# Designing a minibinder against an Ancylostoma aminopeptidase N-like domain

A protein surface built largely from β-strands poses two chemical problems at once. Its exposed backbone groups need hydrogen-bond partners, and its side chains, here many of them aromatic or aliphatic, need a complementary surface to lie against. Our target is an aminopeptidase N-like N-terminal domain-containing protein from Ancylostoma, possibly just one domain of it. All structures and outcomes below are computed predictions, not measurements.

Target sequence: MTFDGSVVMPVHFKKRTSVITLNALNLKILELKLTNLLQLPVKVVETKYNNETQQLAIHLAQEPPVGTVMTLSIKYTGLINRYQDGGLFYTYYMDLNREVHWMVATQMESFAARAVFPCMDEPAYKAVRYPWIKLS

Starting binder: ERLIPFAHAVPIGGKPRPFVVKIPKQKKSPPELRQVSENTLEIRLEDGRLFLFDTKTRELRPA

Predicted structure:
């Protein structure tokens, strides 16, 4: 079973690079949009995923000036797992009538977030609002 | 003892209504949730500790 996710995040270019690197695990990227401060599109030439580092690399056509801020919007799908597998998982609660209601949950620790949404380093993890998640 | 957020996601078929409780990391099984009154969930940790979560005020207390 899968979920549909969407995230919007600011990207600050604090050093010279043409690559935005995100942490991601078992996410399928459906749509990726990058815009500048004037809300104009910024061209992405390719995206690559490194399974060993669990990193999604977003390659830009040109190196932006240091201090540039862009907005990154990503639509994706991810996996809903059993508890032992981490990330988003199925669980339940029992109501007053002893009826079971199935739900999804997650334990939010440092690198578990990358299975729920694409994210930057740990400081960004603490500041990011939860993505919109829709069960299909 | 390190507390981590446990995010409760949407009931299947409903709108997303997430809430977060800070509890110790559960290693073997998720916390068990049982409604004990109209606005109160009992949260049982894997080591047996019990907490009461008020769904309206979003306050967490030991049972």
């Amino acid at each position: 079973m899968t979920f549909d996710g969407s995230v919007v995040m600011p990207v600050h270019f604090k050093k010279r690079t043409s690559v935005i690197t995100l942490n991601a695990l078992n996410l399928k990227i459906l749509e990726l949009k990058l815009t500048n401060l004037l809300q104009l599109p910024v061209k992405v030439v390719e995206t690559k995923y490194n399974n060993e580092t669990q990193q999604l690399a977003i390659h830009l056509a040109q190196e932006p000036p240091v201090g540039t801020v862009m907005t990154l919007s990503i639509k994706y799908t991810g996996l809903i797992n059993r508890y032992q597998d981490g990330g988003l998982f199925y669980t339940y609660y029992m109501d007053l009538n002893r009826e079971v209601h199935w739900m999804v949950a997650t334990q939010m620790e440092s690198f578990a977030a990358r299975a729920v949404f694409p994210c930057m380093d740990e400081p960004a993890y603490k500041a990011v609002r939860y993505p919109w998640i829709k069960l299909s | 003892e390190r507390l981590i957020p446990f995010a409760h996601a949407v009931p299947i078929g409903g709108k997303p209504r997430p809430f977060v409780v800070k509890i110790p990391k559960q290693k073997k099984s998720p916390p068990e949730l049982r409604q004990v009154s109209e606005n109160t969930l009992e949260i049982r940790l894997e080591d047996g500790r019990l907490f009461l979560f008020d769904t309206k005020t979003r306050e967490l207390r030991p049972a």

The binder has 63 residues, and every residue numbered above 63 belongs to the target. Initially, the binder's first strand pairs with the target's backbone at V104, T106 and M108, while its third strand pairs with M94. Each candidate is made from the incumbent, the best design so far, and compared with it.

## Candidate 1: P30→G

Binder P30 sits in a loop, against target Y83 and F89. With P30→G, the binder may well bind far less avidly. No reliable binding pose emerges. Glycine removes both the ring that meets these aromatics and proline's restraint on the backbone, and either loss could matter.

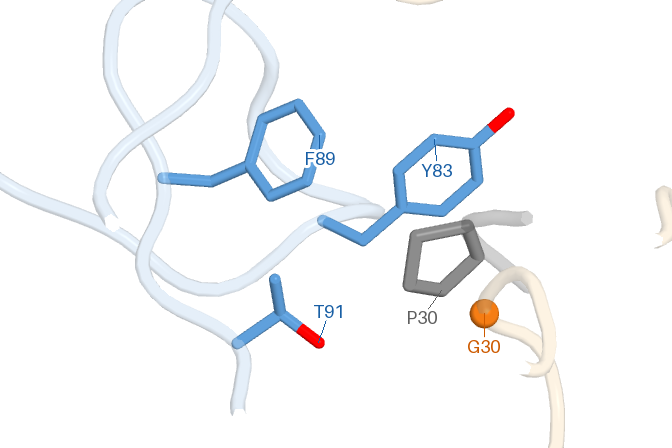
P30→G near target Y83, F89 and T91, with the old side chain gray, the new one orange and the target's residues blue. Only one of the repeated predictions is pictured each time, with dashes for its possible hydrogen bonds; the text follows the consensus of the predictions, so the two can differ.

## Candidate 2: I12→V + P30→D + S37→D

In the binder, loop residue I12 touches target W102 and L135 and pairs with W102's backbone. P30 meets Y83 and F89, and third-strand S37 grazes L96. This combination is predicted to reduce affinity, and its pose is uncertain. Aspartate plausibly suits the aromatic patch poorly, but the substitutions cannot be separated.

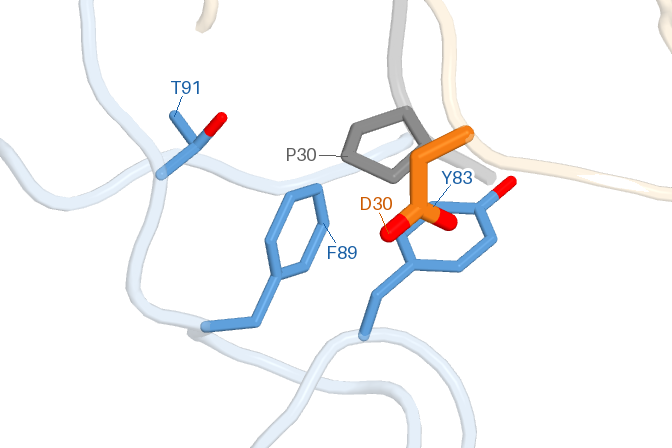
P30→D, laid onto the earlier design's pose, near target Y83, F89 and T91.

## Candidate 3: A7→L

Binder A7, in the first strand, makes only a backbone hydrogen bond to target T106. The A7→L mutant looks like an improvement in predicted affinity and becomes the incumbent. Leucine keeps that bond and also packs against T106, although binder F6 loses touch with A105. The larger side chain probably covers surface that alanine leaves open.

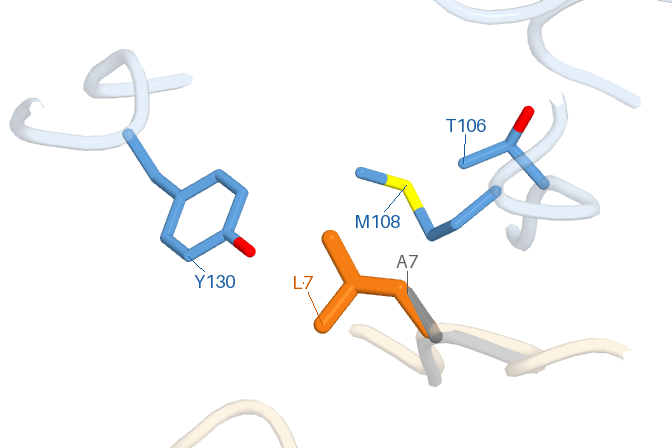
A7→L beside target T106, M108 and Y130.

## Candidate 4: K27→R

Binder K27, a loop residue, only brushes target Y83. Once K27→R is introduced, predicted binding is neither tighter nor weaker, so the incumbent stays. Arginine makes no lasting contact, as might be expected of a peripheral exchange that keeps the charge. New contacts elsewhere, with Y93 and M103, bring no evident benefit.

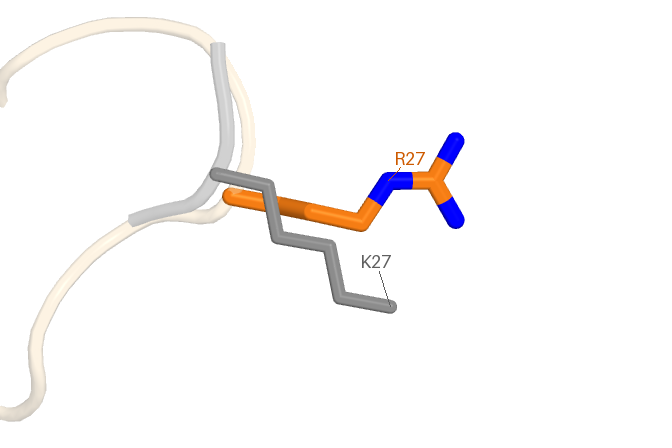
K27→R, with no target residue close enough to be drawn.

## Candidate 5: P11→L + P30→Q + L33→E

Binder loop residue P11 has no steady partner, and P30 rests on target Y83 and F89. Third-strand L33 lies against Y93 and M103 and pairs with M94's backbone. Against the incumbent, this variant loses heavily on predicted affinity, and no convincing pose is found. Polar groups at two hydrophobic contacts are a likely cause, though removing two prolines could also loosen the loops.

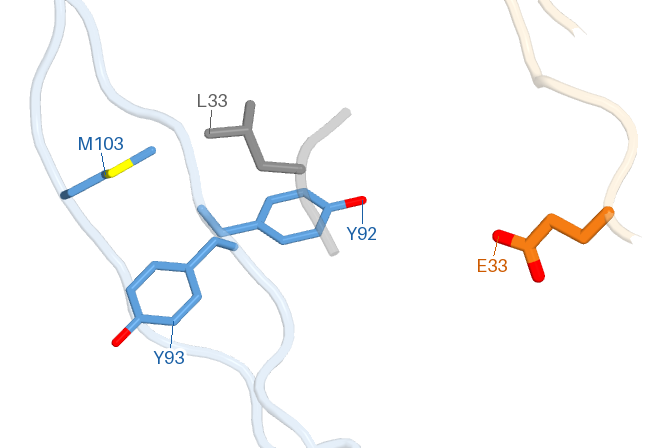
L33→E, laid onto the earlier design's pose, near target Y92, Y93 and M103.

## Candidate 6: L7→G + H8→Y

Along the binder's first strand, L7 packs against target T106, and H8 against M103 and A105. The double substitution is roughly neutral for predicted affinity and is not kept. Glycine retains only the backbone bond, while tyrosine skims V104 and A105. The contacts do not explain why losing leucine is tolerated here.

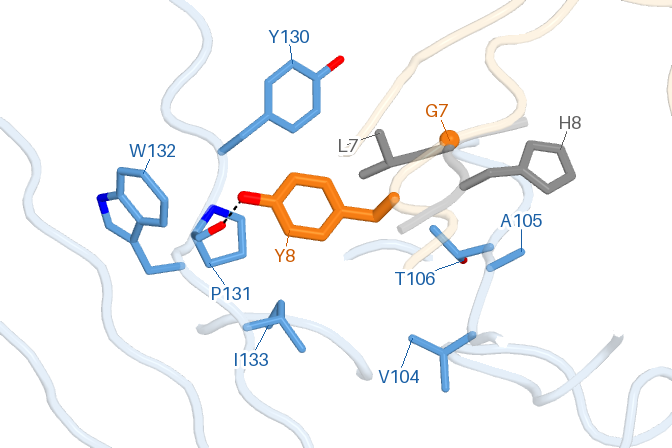
L7→G + H8→Y near target V104, A105, T106 and Y130.

## Candidate 7: L7→F + L33→A

Binder L7 covers target T106, while L33 covers Y93 and M103. With L7→F + L33→A, the binder may well bind much less avidly. The complex cannot be placed with confidence. Alanine may leave a gap at Y93 and M103, or phenylalanine may fit poorly beside T106.

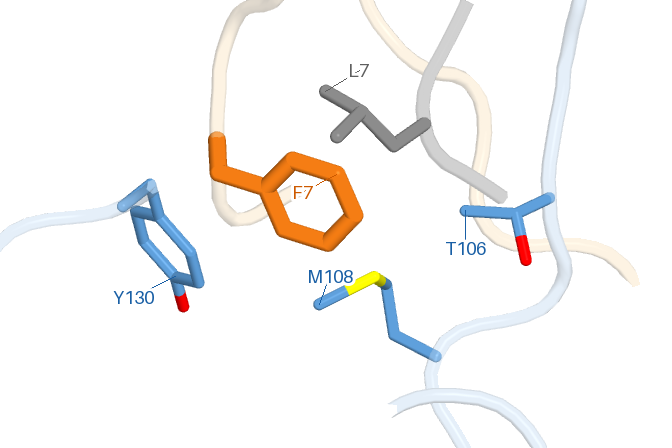
L7→F, laid onto the earlier design's pose, near target T106, M108 and Y130.

## Candidate 8: A9→V + P18→E + K25→S

Binder A9 pairs with target V104's backbone, second-strand P18 has no steady contact, and loop residue K25 forms a salt bridge with E109. Together, these substitutions are predicted to enhance affinity, and all three are carried forward.

Valine keeps the backbone bond and packs against V104, I133 and L135. Glutamate lies against W132 and hydrogen-bonds to I133's backbone. Serine gives up the salt bridge but bonds to Q107, and binder R2 and P5 now reach Y125. A strand-favoring valine in an aliphatic patch is an appealing explanation, but the credit belongs to the set.

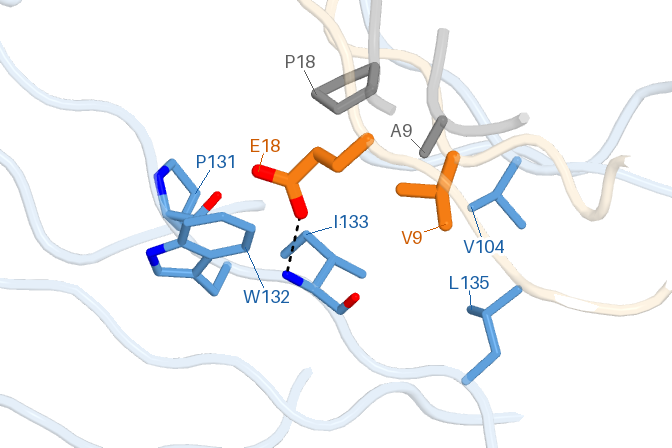
A9→V + P18→E near target V104, W132, I133 and L135.

## Candidate 9: L7→G + E18→H

In this incumbent, binder L7 touches target M108 and P131, while E18 engages W132 and I133's backbone. The L7→G + E18→H mutant looks like a long step backward in predicted affinity. Glycine keeps only its backbone bond to T106, and histidine finds no stable partner. Since glycine was tolerated in candidate 6, suspicion falls on the loss of glutamate, although the background differs.

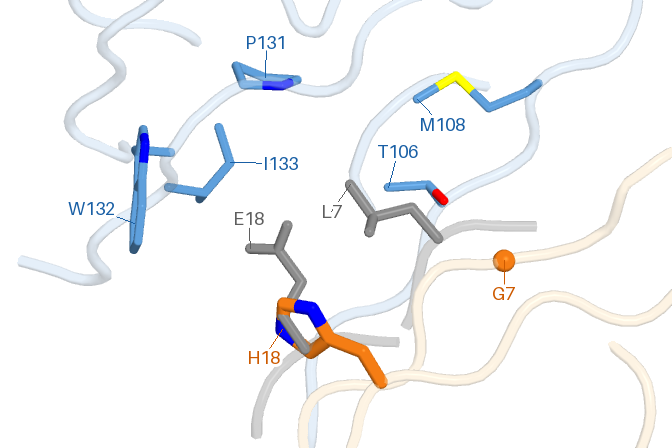
L7→G + E18→H near target T106, M108, P131, W132 and I133.

## Candidate 10: R2→Y + L7→F + P11→E

Binder R2, in a loop, hydrogen-bonds to target Y125, and L7 pairs with T106. P11 now packs against Y93 and M103, with a backbone bond to Y93. Once these substitutions are introduced, the design becomes a weaker predicted binder.

Tyrosine loses Y125, and glutamate barely reaches M103. Phenylalanine contacts F89 and A105 instead of leucine's partners, and the backbone bonds to T106 and M108 disappear. The first strand seems to have shifted out of its pairing.

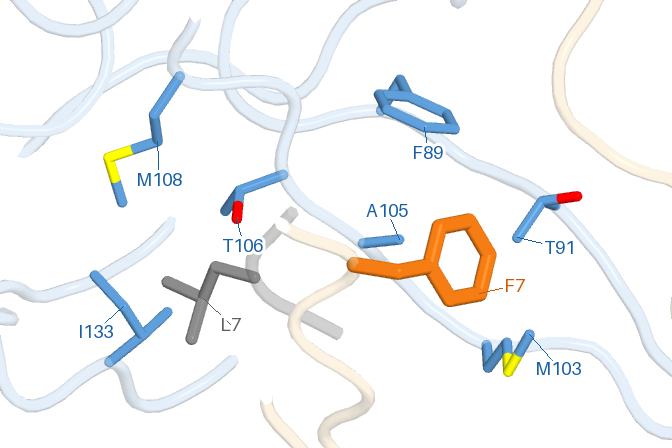
L7→F near target F89, A105, T106 and M108.

## Candidate 11: H8→F + L33→F

Binder H8 lies against target M103 and A105, and L33 against Y93 and M103. Against the incumbent, this variant wins by a wide margin on predicted affinity, and both phenylalanines are kept.

Each retains its predecessor's partners, while binder F6 gains F89 and A105, and L7 regains packing on T106. The bond from S25 to Q107 is lost. Two nonpolar rings probably cover the surface around M103 more fully, though their separate contributions are unresolved here.

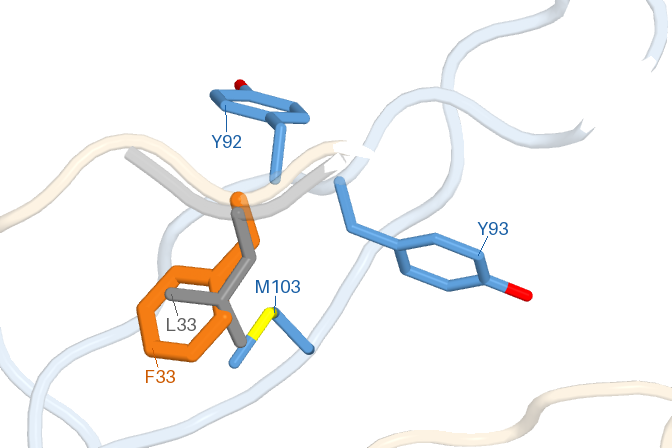
L33→F beside target Y92, Y93 and M103.

## Candidate 12: I4→Q + L7→R + V9→I

In the binder's first strand, I4 touches target Q107 and E109, L7 touches T106 and M108, and V9 touches V104, I133 and L135. The triple substitution sharply reduces predicted affinity.

Glutamine makes only glancing contact, and arginine trades packing on T106 for Y130. Isoleucine, though larger than valine, loses I133 and L135. The backbone bonds at positions 7 and 9 survive, suggesting that the cost lies in side-chain fit.

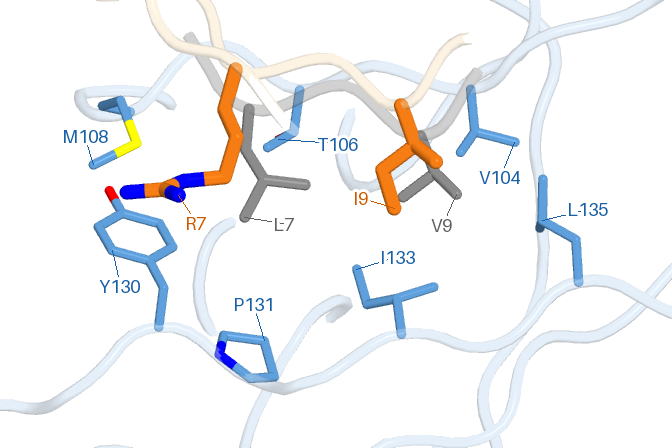
L7→R + V9→I near target V104, T106, M108, Y130, I133 and L135.

## Candidate 13: V10→Y

Binder V10, in the first strand, packs against target Y93 and M103. With V10→Y, the binder may well bind far less avidly. Tyrosine keeps only Y93, and its neighbors suffer too: V9 loses I133 and L135, and P11 loses M103. The ring is probably too bulky and displaces this stretch of the binder.

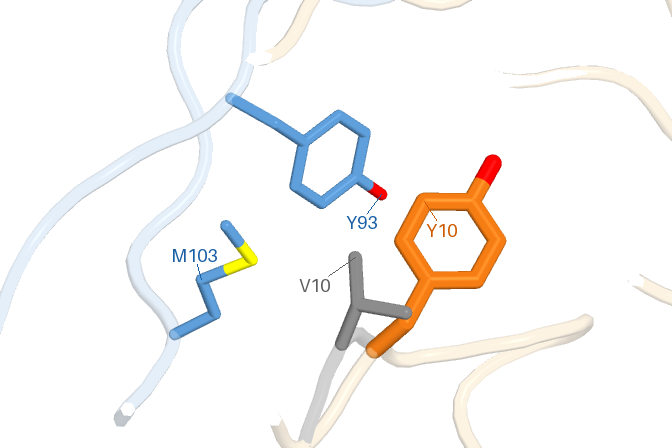
V10→Y beside target Y93 and M103.

## Candidate 14: E18→V + S29→F + F33→Y

Binder E18 engages target W132 and I133, loop residue S29 grazes Y83, and F33 lies against Y93 and M103. This combination is predicted to reduce affinity. Valine touches I133 but loses W132 and the hydrogen bond. The new phenylalanine still only grazes Y83, and tyrosine keeps F33's partners. Either the missing bond or the added hydroxyl could be responsible.

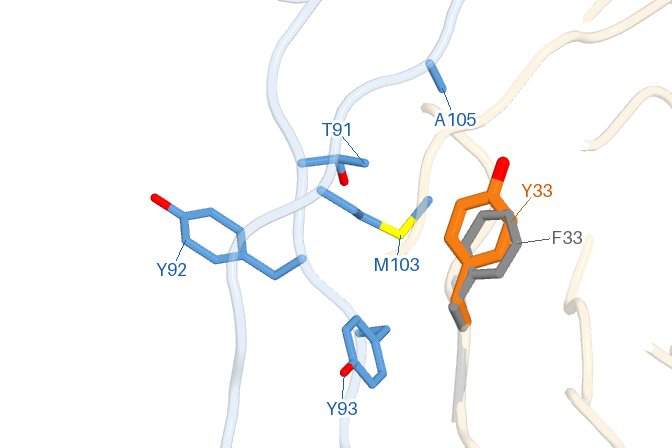
F33→Y near target T91, Y93, M103 and A105.

## Candidate 15: L7→A + I12→V

Binder L7 packs against target T106 and M108, and I12 now rests on Y93. The L7→A + I12→V mutant looks like a major setback in predicted affinity. Alanine keeps just the backbone bond, valine has no steady contact, and binder V9 loses I133 and L135. Trimming both side chains probably removes useful packing, consistent with candidate 3.

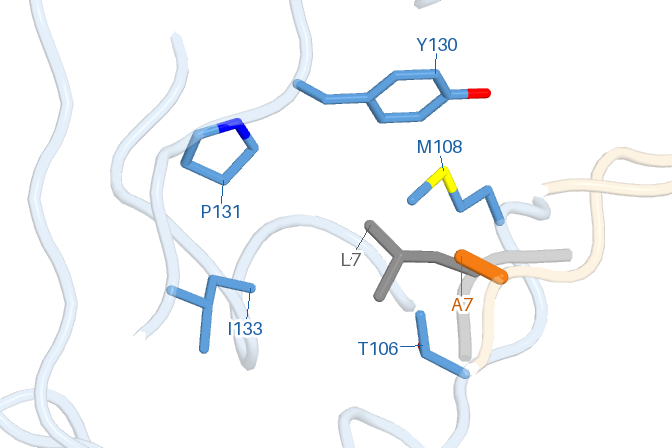
L7→A near target T106, M108 and Y130.

## Candidate 16: F33→M

Binder F33 covers target Y93 and M103 and pairs with M94's backbone. Once F33→M is introduced, the design becomes a much weaker predicted binder. Methionine keeps the same partners, yet binder F6 loses A105 and T106, and V9 loses I133. A rigid, flat ring may support the surrounding interface in a way that a flexible chain cannot.

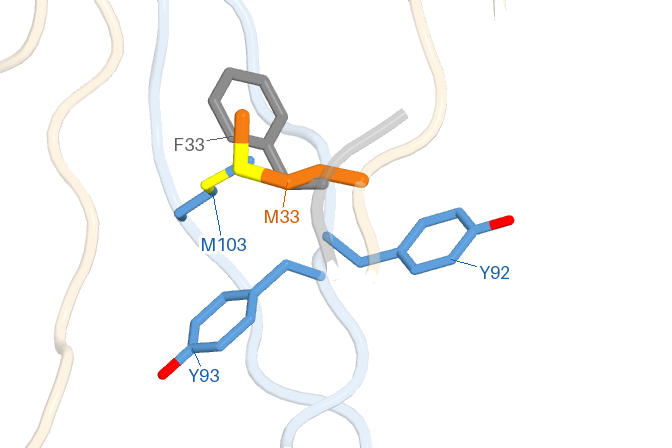
F33→M beside target Y92, Y93 and M103.

## Candidate 17: L7→Y + E18→F

Binder L7 meets target T106 and M108, while E18 meets W132 and I133. Against the incumbent, this variant loses badly on predicted affinity. Tyrosine preserves leucine's contacts, but phenylalanine makes no lasting ones, and binder P5, F6 and V9 each lose a partner. This again hints that glutamate matters, although tyrosine's bulk may contribute.

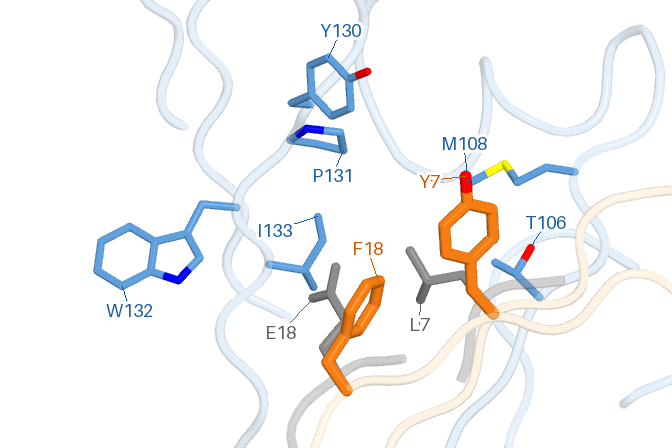
L7→Y + E18→F near target T106, M108, W132 and I133.

## The resulting design

Candidate 11 is the best overall, carrying A7→L + H8→F + A9→V + P18→E + K25→S + L33→F. Its interface is modelled with confidence, and it is predicted to bind far better than the starting design.

Final binder: ERLIPFLFVVPIGGKPREFVVKIPSQKKSPPEFRQVSENTLEIRLEDGRLFLFDTKTRELRPA

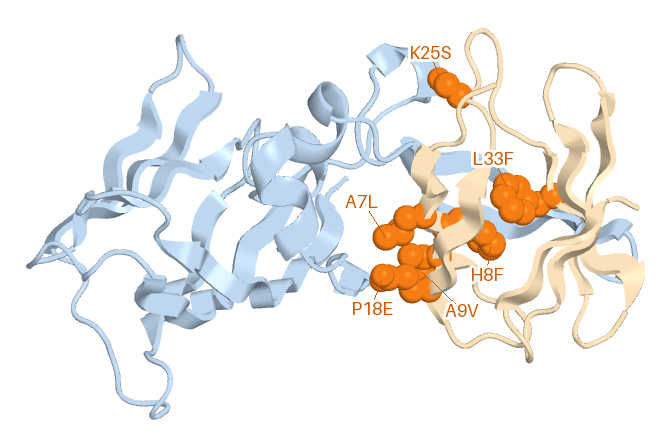
The whole final complex, with the target pale blue, the binder pale orange and side chains that differ from the start shown as orange spheres.

## What this target wants from a binder

The predictions favor backbone pairing reinforced by closely fitted nonpolar side chains. Binder positions 5, 7 and 9 pair with target M108, T106 and V104, and positions 33 and 35 pair with M94.

Around target Y93 and M103, they favor phenylalanine at binder position 33 and a compact valine at 10. Proline at 30 suits Y83 and F89, a patch that binder F6 also reaches. Leucine at 7 improves on alanine, though glycine is tolerated in one combination. Phenylalanine at 8, valine at 9 and glutamate at 18 are supported only in combination with other changes. That glutamate supplies a hydrogen bond to I133's backbone that none of its replacements makes.

The clearest things to avoid are glycine at 30, tyrosine at 10 and methionine at 33. Less directly, the predictions also disfavor polar residues at 30, a charged or tiny residue at 33, and aromatic or charged residues at 7.